Student: The target is PTS sugar transporter subunit IIA from Gammaproteobacteria: MLNDWLNADHIQLCDQVTDWQEAVTLSAQPLLQRGVITADYLTAIFQQHQALGPYYVLAPGIAMPHARPEEGAKALGLSLLKINQGVHFQSEDNDPVFVVVMLSAPDSSSHIDMISQLACSAAGDFA

The starting design is a 65-residue minibinder: SNKEKLKERYESYKKIIEKKEGAEKALKKLEKFYNYASENIDDKSDEKKLKFYEKVFDNIIRLFQ

This is the structural model for those sequences.
Amino acid sequence: MLNDWLNADHIQLCDQVTDWQEAVTLSAQPLLQRGVITADYLTAIFQQHQALGPYYVLAPGIAMPHARPEEGAKALGLSLLKINQGVHFQSEDNDPVFVVVMLSAPDSSSHIDMISQLACSAAGDFA
Amino acid sequence: SNKEKLKERYESYKKIIEKKEGAEKALKKLEKFYNYASENIDDKSDEKKLKFYEKVFDNIIRLFQ
Repeated sequence: MLNDWLNADHIQLCDQVTDWQEAVTLSAQPLLQRGVITADYLTAIFQQHQALGPYYVLAPGIAMPHARPEEGAKALGLSLLKINQGVHFQSEDNDPVFVVVMLSAPDSSSHIDMISQLACSAAGDFA
Repeated sequence: SNKEKLKERYESYKKIIEKKEGAEKALKKLEKFYNYASENIDDKSDEKKLKFYEKVFDNIIRLFQ
């Protein structure tokens, strides 16, 4: 499932970023350029993070930023940013983050399917 | 117990989602995740897994709130 949603053109590697805002912004770029998400989608993620904290950092080292489909997700899509040095999102349990997976699903059913499968895959079989 | 806590959160969020129009496919996906989480958690010893699954449920419900 993860491999089915991810395109090689949507995988970015970098050594470091300034902060979590840059990490999220960079991870969004391939989806913005292809019209998979809108600029409002990215704004919604930032607003929710400011209001709720890093709600999308669900597994050690991995952030999965997302907003509601009606806030600007136009199609199914994933973008992955690998940050070799990591960056702090101020998650209680999961910092630092080394992988940011921007996810987009145009409806709630696809969104649930994506987030649950990504989160469980990212958490892995550590237990 | 951990399984009871998962069930309570699932049932609570299922009731919220059931009220939304066109929620049938979303409910199916929520149930699929609940069944997975319930089968993969030890009832007494997996507090970190419980916290993780509860966060996933919380992220899902925000789609509907």

Where do they meet?

Tutor: All structures here, and all verdicts on binding, are computed rather than measured. The binder's second and third helices lie against a largely helical stretch of the target, from S108 to A123, and the neighbouring loops. Binder I60 and F64 rest on target I112, binder L63 on target H111, and binder F52 among target L58, A119, C120 and A123. Binder N59 hydrogen-bonds to target H66 and the Y55 backbone. Salt bridges join binder K29 to target D113, and binder K51 and K55 to target D93.

Student: Each mutant is built on the best binder so far, the incumbent, and compared with it. What does N59->Q + L63->W do?

Tutor: Predicted affinity is much lower. On helix 3, Q59 keeps the hydrogen bonds to target Y55 and H66, while W63 reaches beyond target H111 to P69, D107 and S108. Binder K51, however, loses its salt bridge. The larger side chains may shift the helix, though neither can be blamed alone.

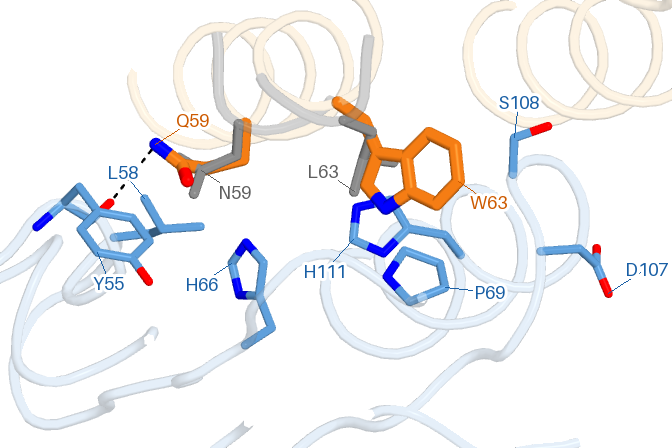
Binder N59->Q + L63->W near target Y55, H66, P69 and H111, with old side chains gray, new ones orange and target residues blue. Dashes in these pictures mark polar contacts in a single prediction; the text counts only contacts that most of the models share.

Student: What about A26->G + I60->V?

Tutor: It underperforms badly in silico. Position 26, on helix 2, still only grazes target S109 and I112, and V60 still meets target I112, while binder F52 loses target C120. These small changes explain little, though glycine may destabilize the helix.

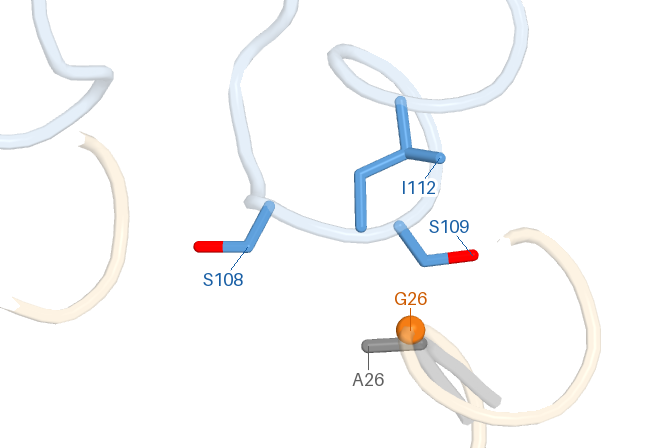
Binder A26->G beside target S108, S109 and I112.

Student: And F33->W + L63->F?

Tutor: The pair is predicted to be very damaging. W33, on helix 2, adds target A119 to S116 and C120. F63 spreads from target H111 to Y55, H66, A67 and R68, and binder F52 again loses target C120. Touching more residues need not mean fitting better.

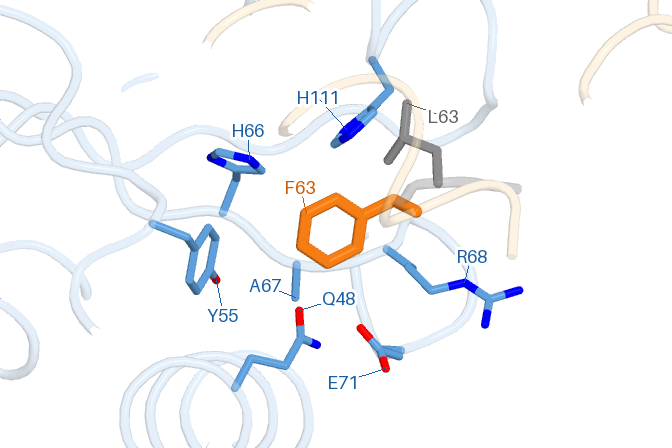
Binder L63->F among target Y55, H66, R68 and H111.

Student: How does A26->D + L63->V fare?

Tutor: It outperforms the start in silico and becomes the incumbent. Where alanine hardly reached the target, D26 hydrogen-bonds to target S108 and the S109 backbone and lies against I112. Aspartate suits the beginning of a helix, where backbone amides lack partners. V63 keeps target H111 and adds P69 and S108. This pair alone cannot tell us which substitution helps.

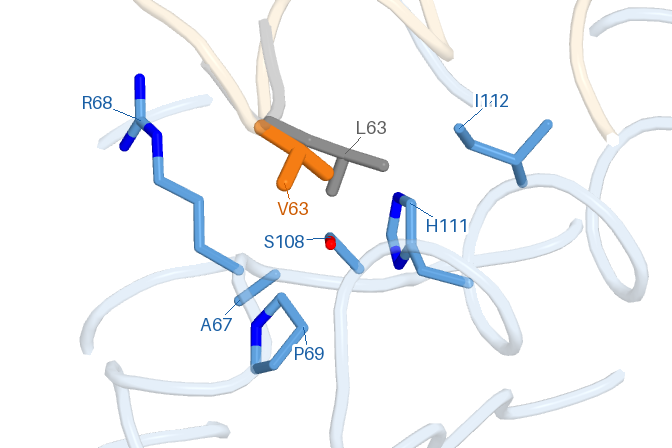
Binder L63->V near target P69, S108 and H111.

Student: What happens with L30->N + V56->E?

Tutor: Predicted affinity is far lower. Binder L30 brushes target I112 and binder V56 rests on target S116, but the mutant cannot be placed reliably, so its contacts are unknown. Putting polar groups at these probably sheltered positions may upset the fold or the interface.

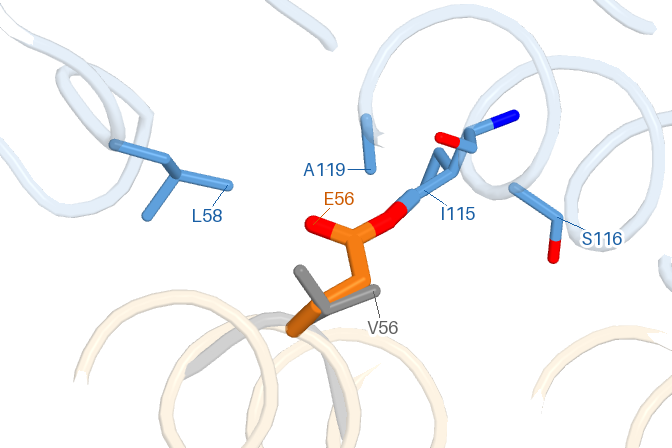
Binder V56->E with target L58, I115, S116 and A119.

Student: And F52->L + Y53->F, on helix 3?

Tutor: This mutant is superior by the score, so both substitutions carry forward. L52 retains target L58, A119, A123 and F126, trading C120 for A122. F53 sheds the hydroxyl and moves from target F126 to A123. Binder N59 and I60 gain target I115, and binder K48 gains target F126, although binder K55 loses its salt bridge. Leucine may let the helix settle better on this alanine-rich, nonpolar patch.

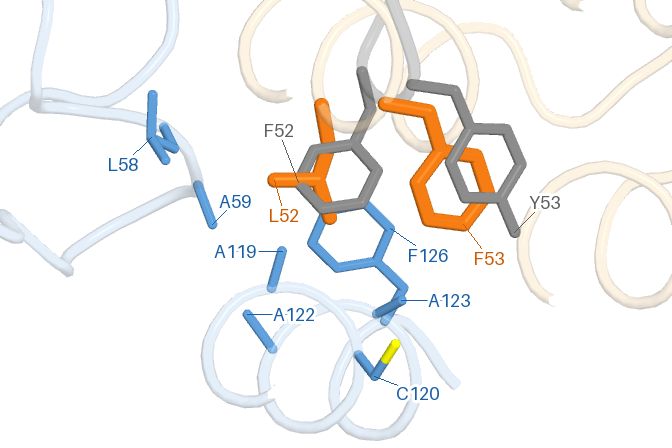
Binder F52->L + Y53->F against target L58, A119, A122, A123 and F126.

Student: What does L30->A + K51->M do?

Tutor: It is predicted to diminish binding sharply. M51, on helix 3, still touches target D93 but has no charge for the salt bridge. A30, like the leucine, only skims target I112. The lost charge pair is a plausible cause, as is weaker packing within the binder.

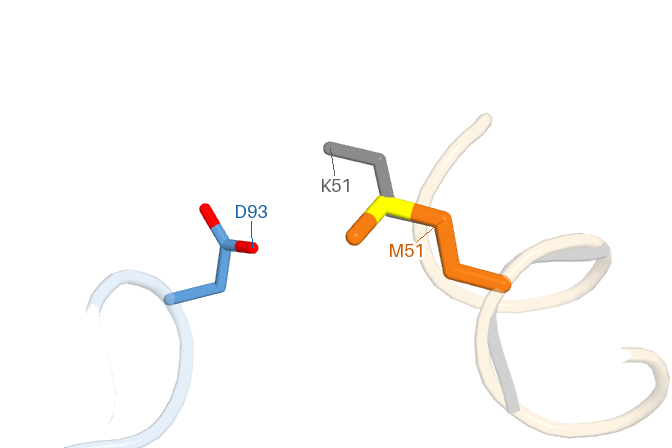
Binder K51->M beside target D93.

Student: How about D26->E + L52->F?

Tutor: By the score it is far inferior. E26 keeps the charge but loses the hydrogen bonds to target S108 and S109, suggesting that length matters here. Binder K20 also loses a hydrogen bond to target S108, and F52 gives up target A122. Either substitution could contribute.

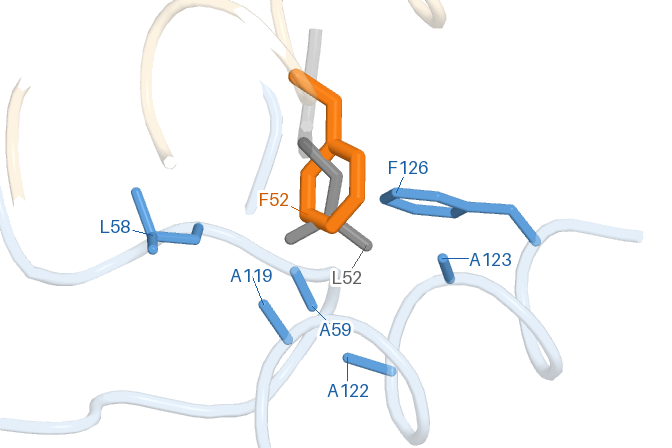
Binder L52->F among target L58, A119, A122, A123 and F126.

Student: And K29->L alone?

Tutor: Predicted affinity is lower. On helix 2, leucine keeps the lysine's contacts with target S109 and I112 but cannot form its salt bridge to target D113. That points to a role for the positive charge.

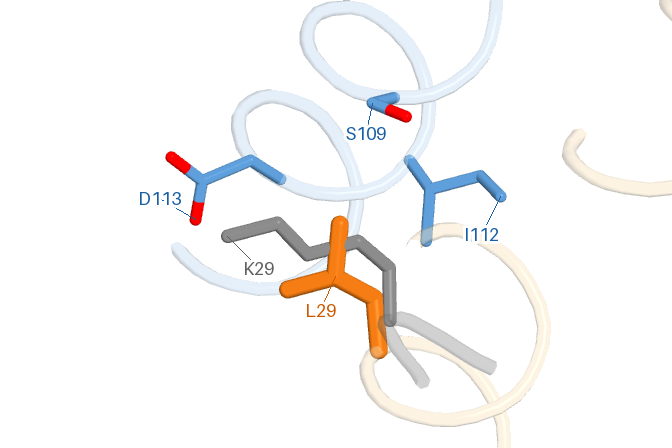
Binder K29->L near target S109, I112 and D113.

Student: What comes of D26->N + K51->W?

Tutor: It underperforms the incumbent by a wide margin in silico. N26 preserves the hydrogen bonds to target S108 and S109, though the one from binder K20 disappears. W51 abandons the salt bridge with target D93 and leans on target L58. Both substitutions remove a charge, and either loss may matter.

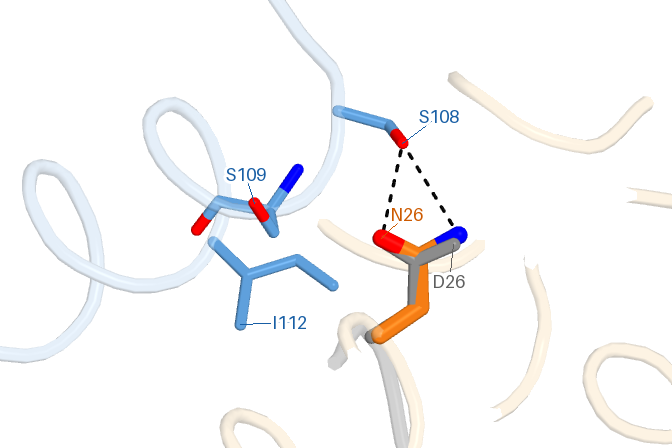
Binder D26->N beside target S108, S109 and I112.

Student: What about F33->Y?

Tutor: It is predicted to be tolerated, with binding about unchanged, and the incumbent stays. Either ring rests on target S116, and the hydroxyl finds no partner on the target. Binder K48 gains a hydrogen bond to the target D93 backbone, without evident benefit.

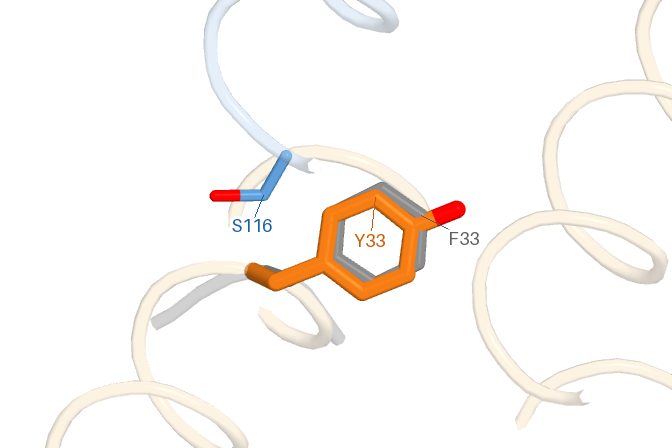
Binder F33->Y against target S116.

Student: And V63->L?

Tutor: Restoring leucine is predicted to boost binding, giving a new incumbent. L63 keeps target S108 and H111 and exchanges P69 for R68, so its longer reach may fill this spot better. It also suggests that A26->D drove the earlier gain when paired with L63->V.

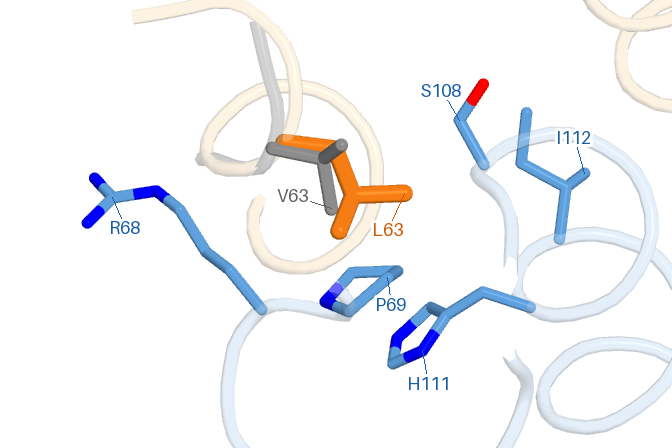
Binder V63->L among target R68, P69, S108 and H111.

Student: What does L52->F do by itself?

Tutor: The mutant is inferior by the score. F52 keeps target L58, A119, A123 and F126 and adds A59, but binder N59 loses target I115. The ring may prop the helix away from that residue. This isolates a predicted preference for leucine over phenylalanine.

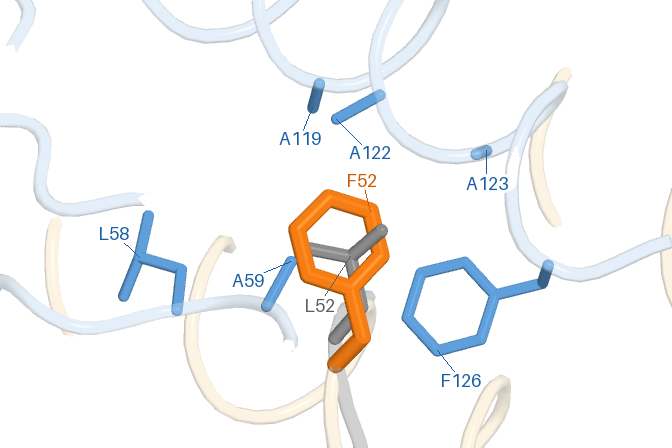
Binder L52->F near target L58, A59, A119, A123 and F126.

Student: How does F33->L + L52->G compare?

Tutor: Its predicted affinity is lower. L33 still meets target S116, but G52 has no side chain to cover target A119 and A123, and scarcely reaches L58 and F126. Leaving that nonpolar patch bare is a likely cost, although L33 may share the blame.

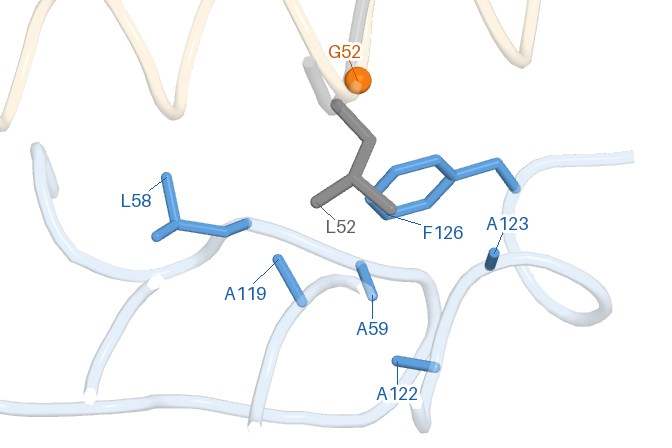
Binder L52->G with target L58, A119, A123 and F126.

Student: And L52->I + L63->F?

Tutor: Together they are predicted to diminish binding greatly. I52 keeps target A123 but leaves L58, A119 and F126 for A59 and P60. F63 adds target A67 and P69, while binder R62 loses the target's own L52. Isoleucine's branching near the backbone, the ring's bulk, or both may unseat helix 3.

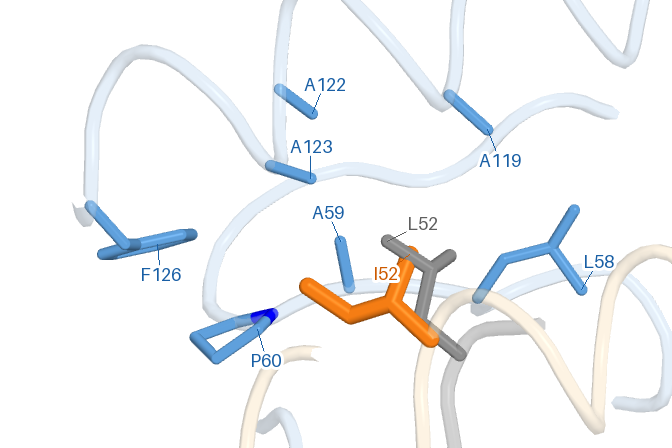
Binder L52->I near target L58, A59, P60 and A123.

Student: What about F33->Q + I60->K?

Tutor: It underperforms severely in silico. In the incumbent, F33 covers target S116 and I60 covers target I112. No trustworthy arrangement emerges for the mutant, so there are no new contacts to compare. A charge against target I112 would plausibly be costly, and glutamine also removes nonpolar surface.

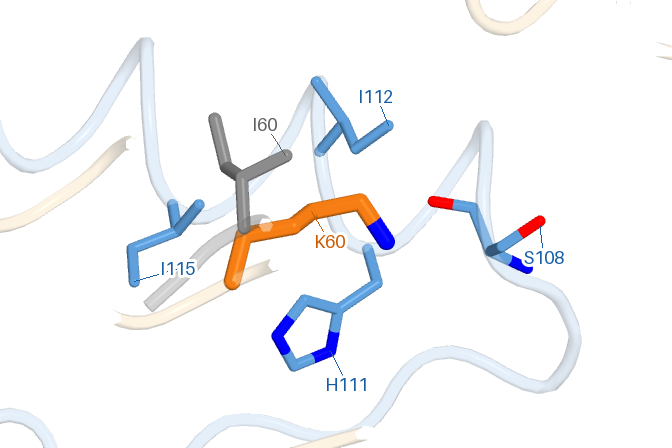
Binder I60->K, laid onto the incumbent's pose, with target S108, H111, I112 and I115.

Student: And F64->H?

Tutor: That substitution is predicted to be damaging. At the end of helix 3, F64 lies against target S108 and I112, whereas the smaller, more polar histidine makes only glancing contact. Target I112 probably loses useful hydrophobic cover.

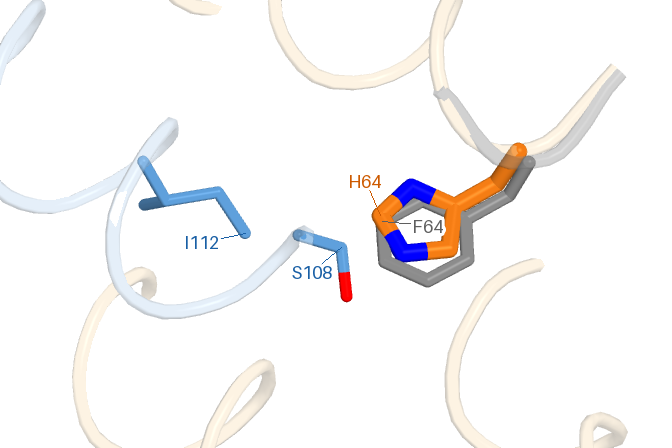
Binder F64->H beside target S108 and I112.

Student: Which design comes out best overall?

Tutor: The incumbent carrying A26->D + F52->L + Y53->F, with position 63 back at leucine. Its predicted affinity is far higher than the starting design's, and its interface is modelled with confidence.

Its sequence is: SNKEKLKERYESYKKIIEKKEGAEKDLKKLEKFYNYASENIDDKSDEKKLKLFEKVFDNIIRLFQ

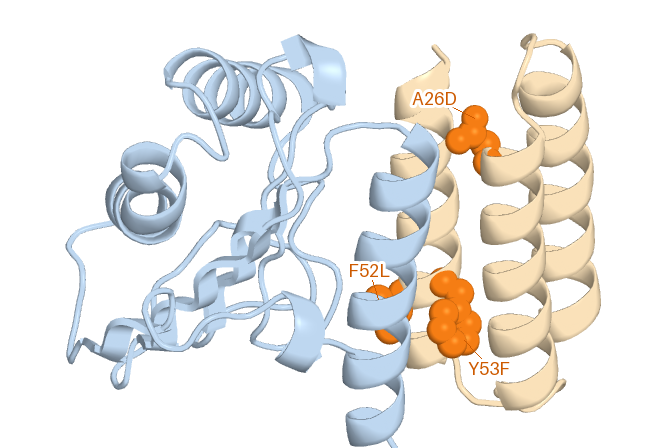
The whole final complex, with the target pale blue, the binder pale orange and side chains that differ from the start as orange spheres.

Student: So what does this target want from a binder?

Tutor: The predictions favor nonpolar side chains of matched size along helix 3. Leucine at binder 52 suits the patch of target L58, A119, A123 and F126, and leucine at binder 63 fits among target R68, S108 and H111. Binder I60 and F64 cover target I112. Binder 33 accepts phenylalanine or tyrosine, while the value of binder F53 is never isolated.

Around this core, they favor specific polar partners: binder D26 at target S108 and S109, binder K29 at target D113, and binder K51 at target D93, with binder N59 bonding to target Y55 and H66. Of these, only K29 is tested alone.

They argue against removing those lysines, and against phenylalanine at binder 52 or histidine at 64. With less certainty, because the evidence comes from pairs, they also disfavor aromatic rings at binder 63, glycine or isoleucine at 52, glycine or glutamate at 26, and charges at 56 or 60.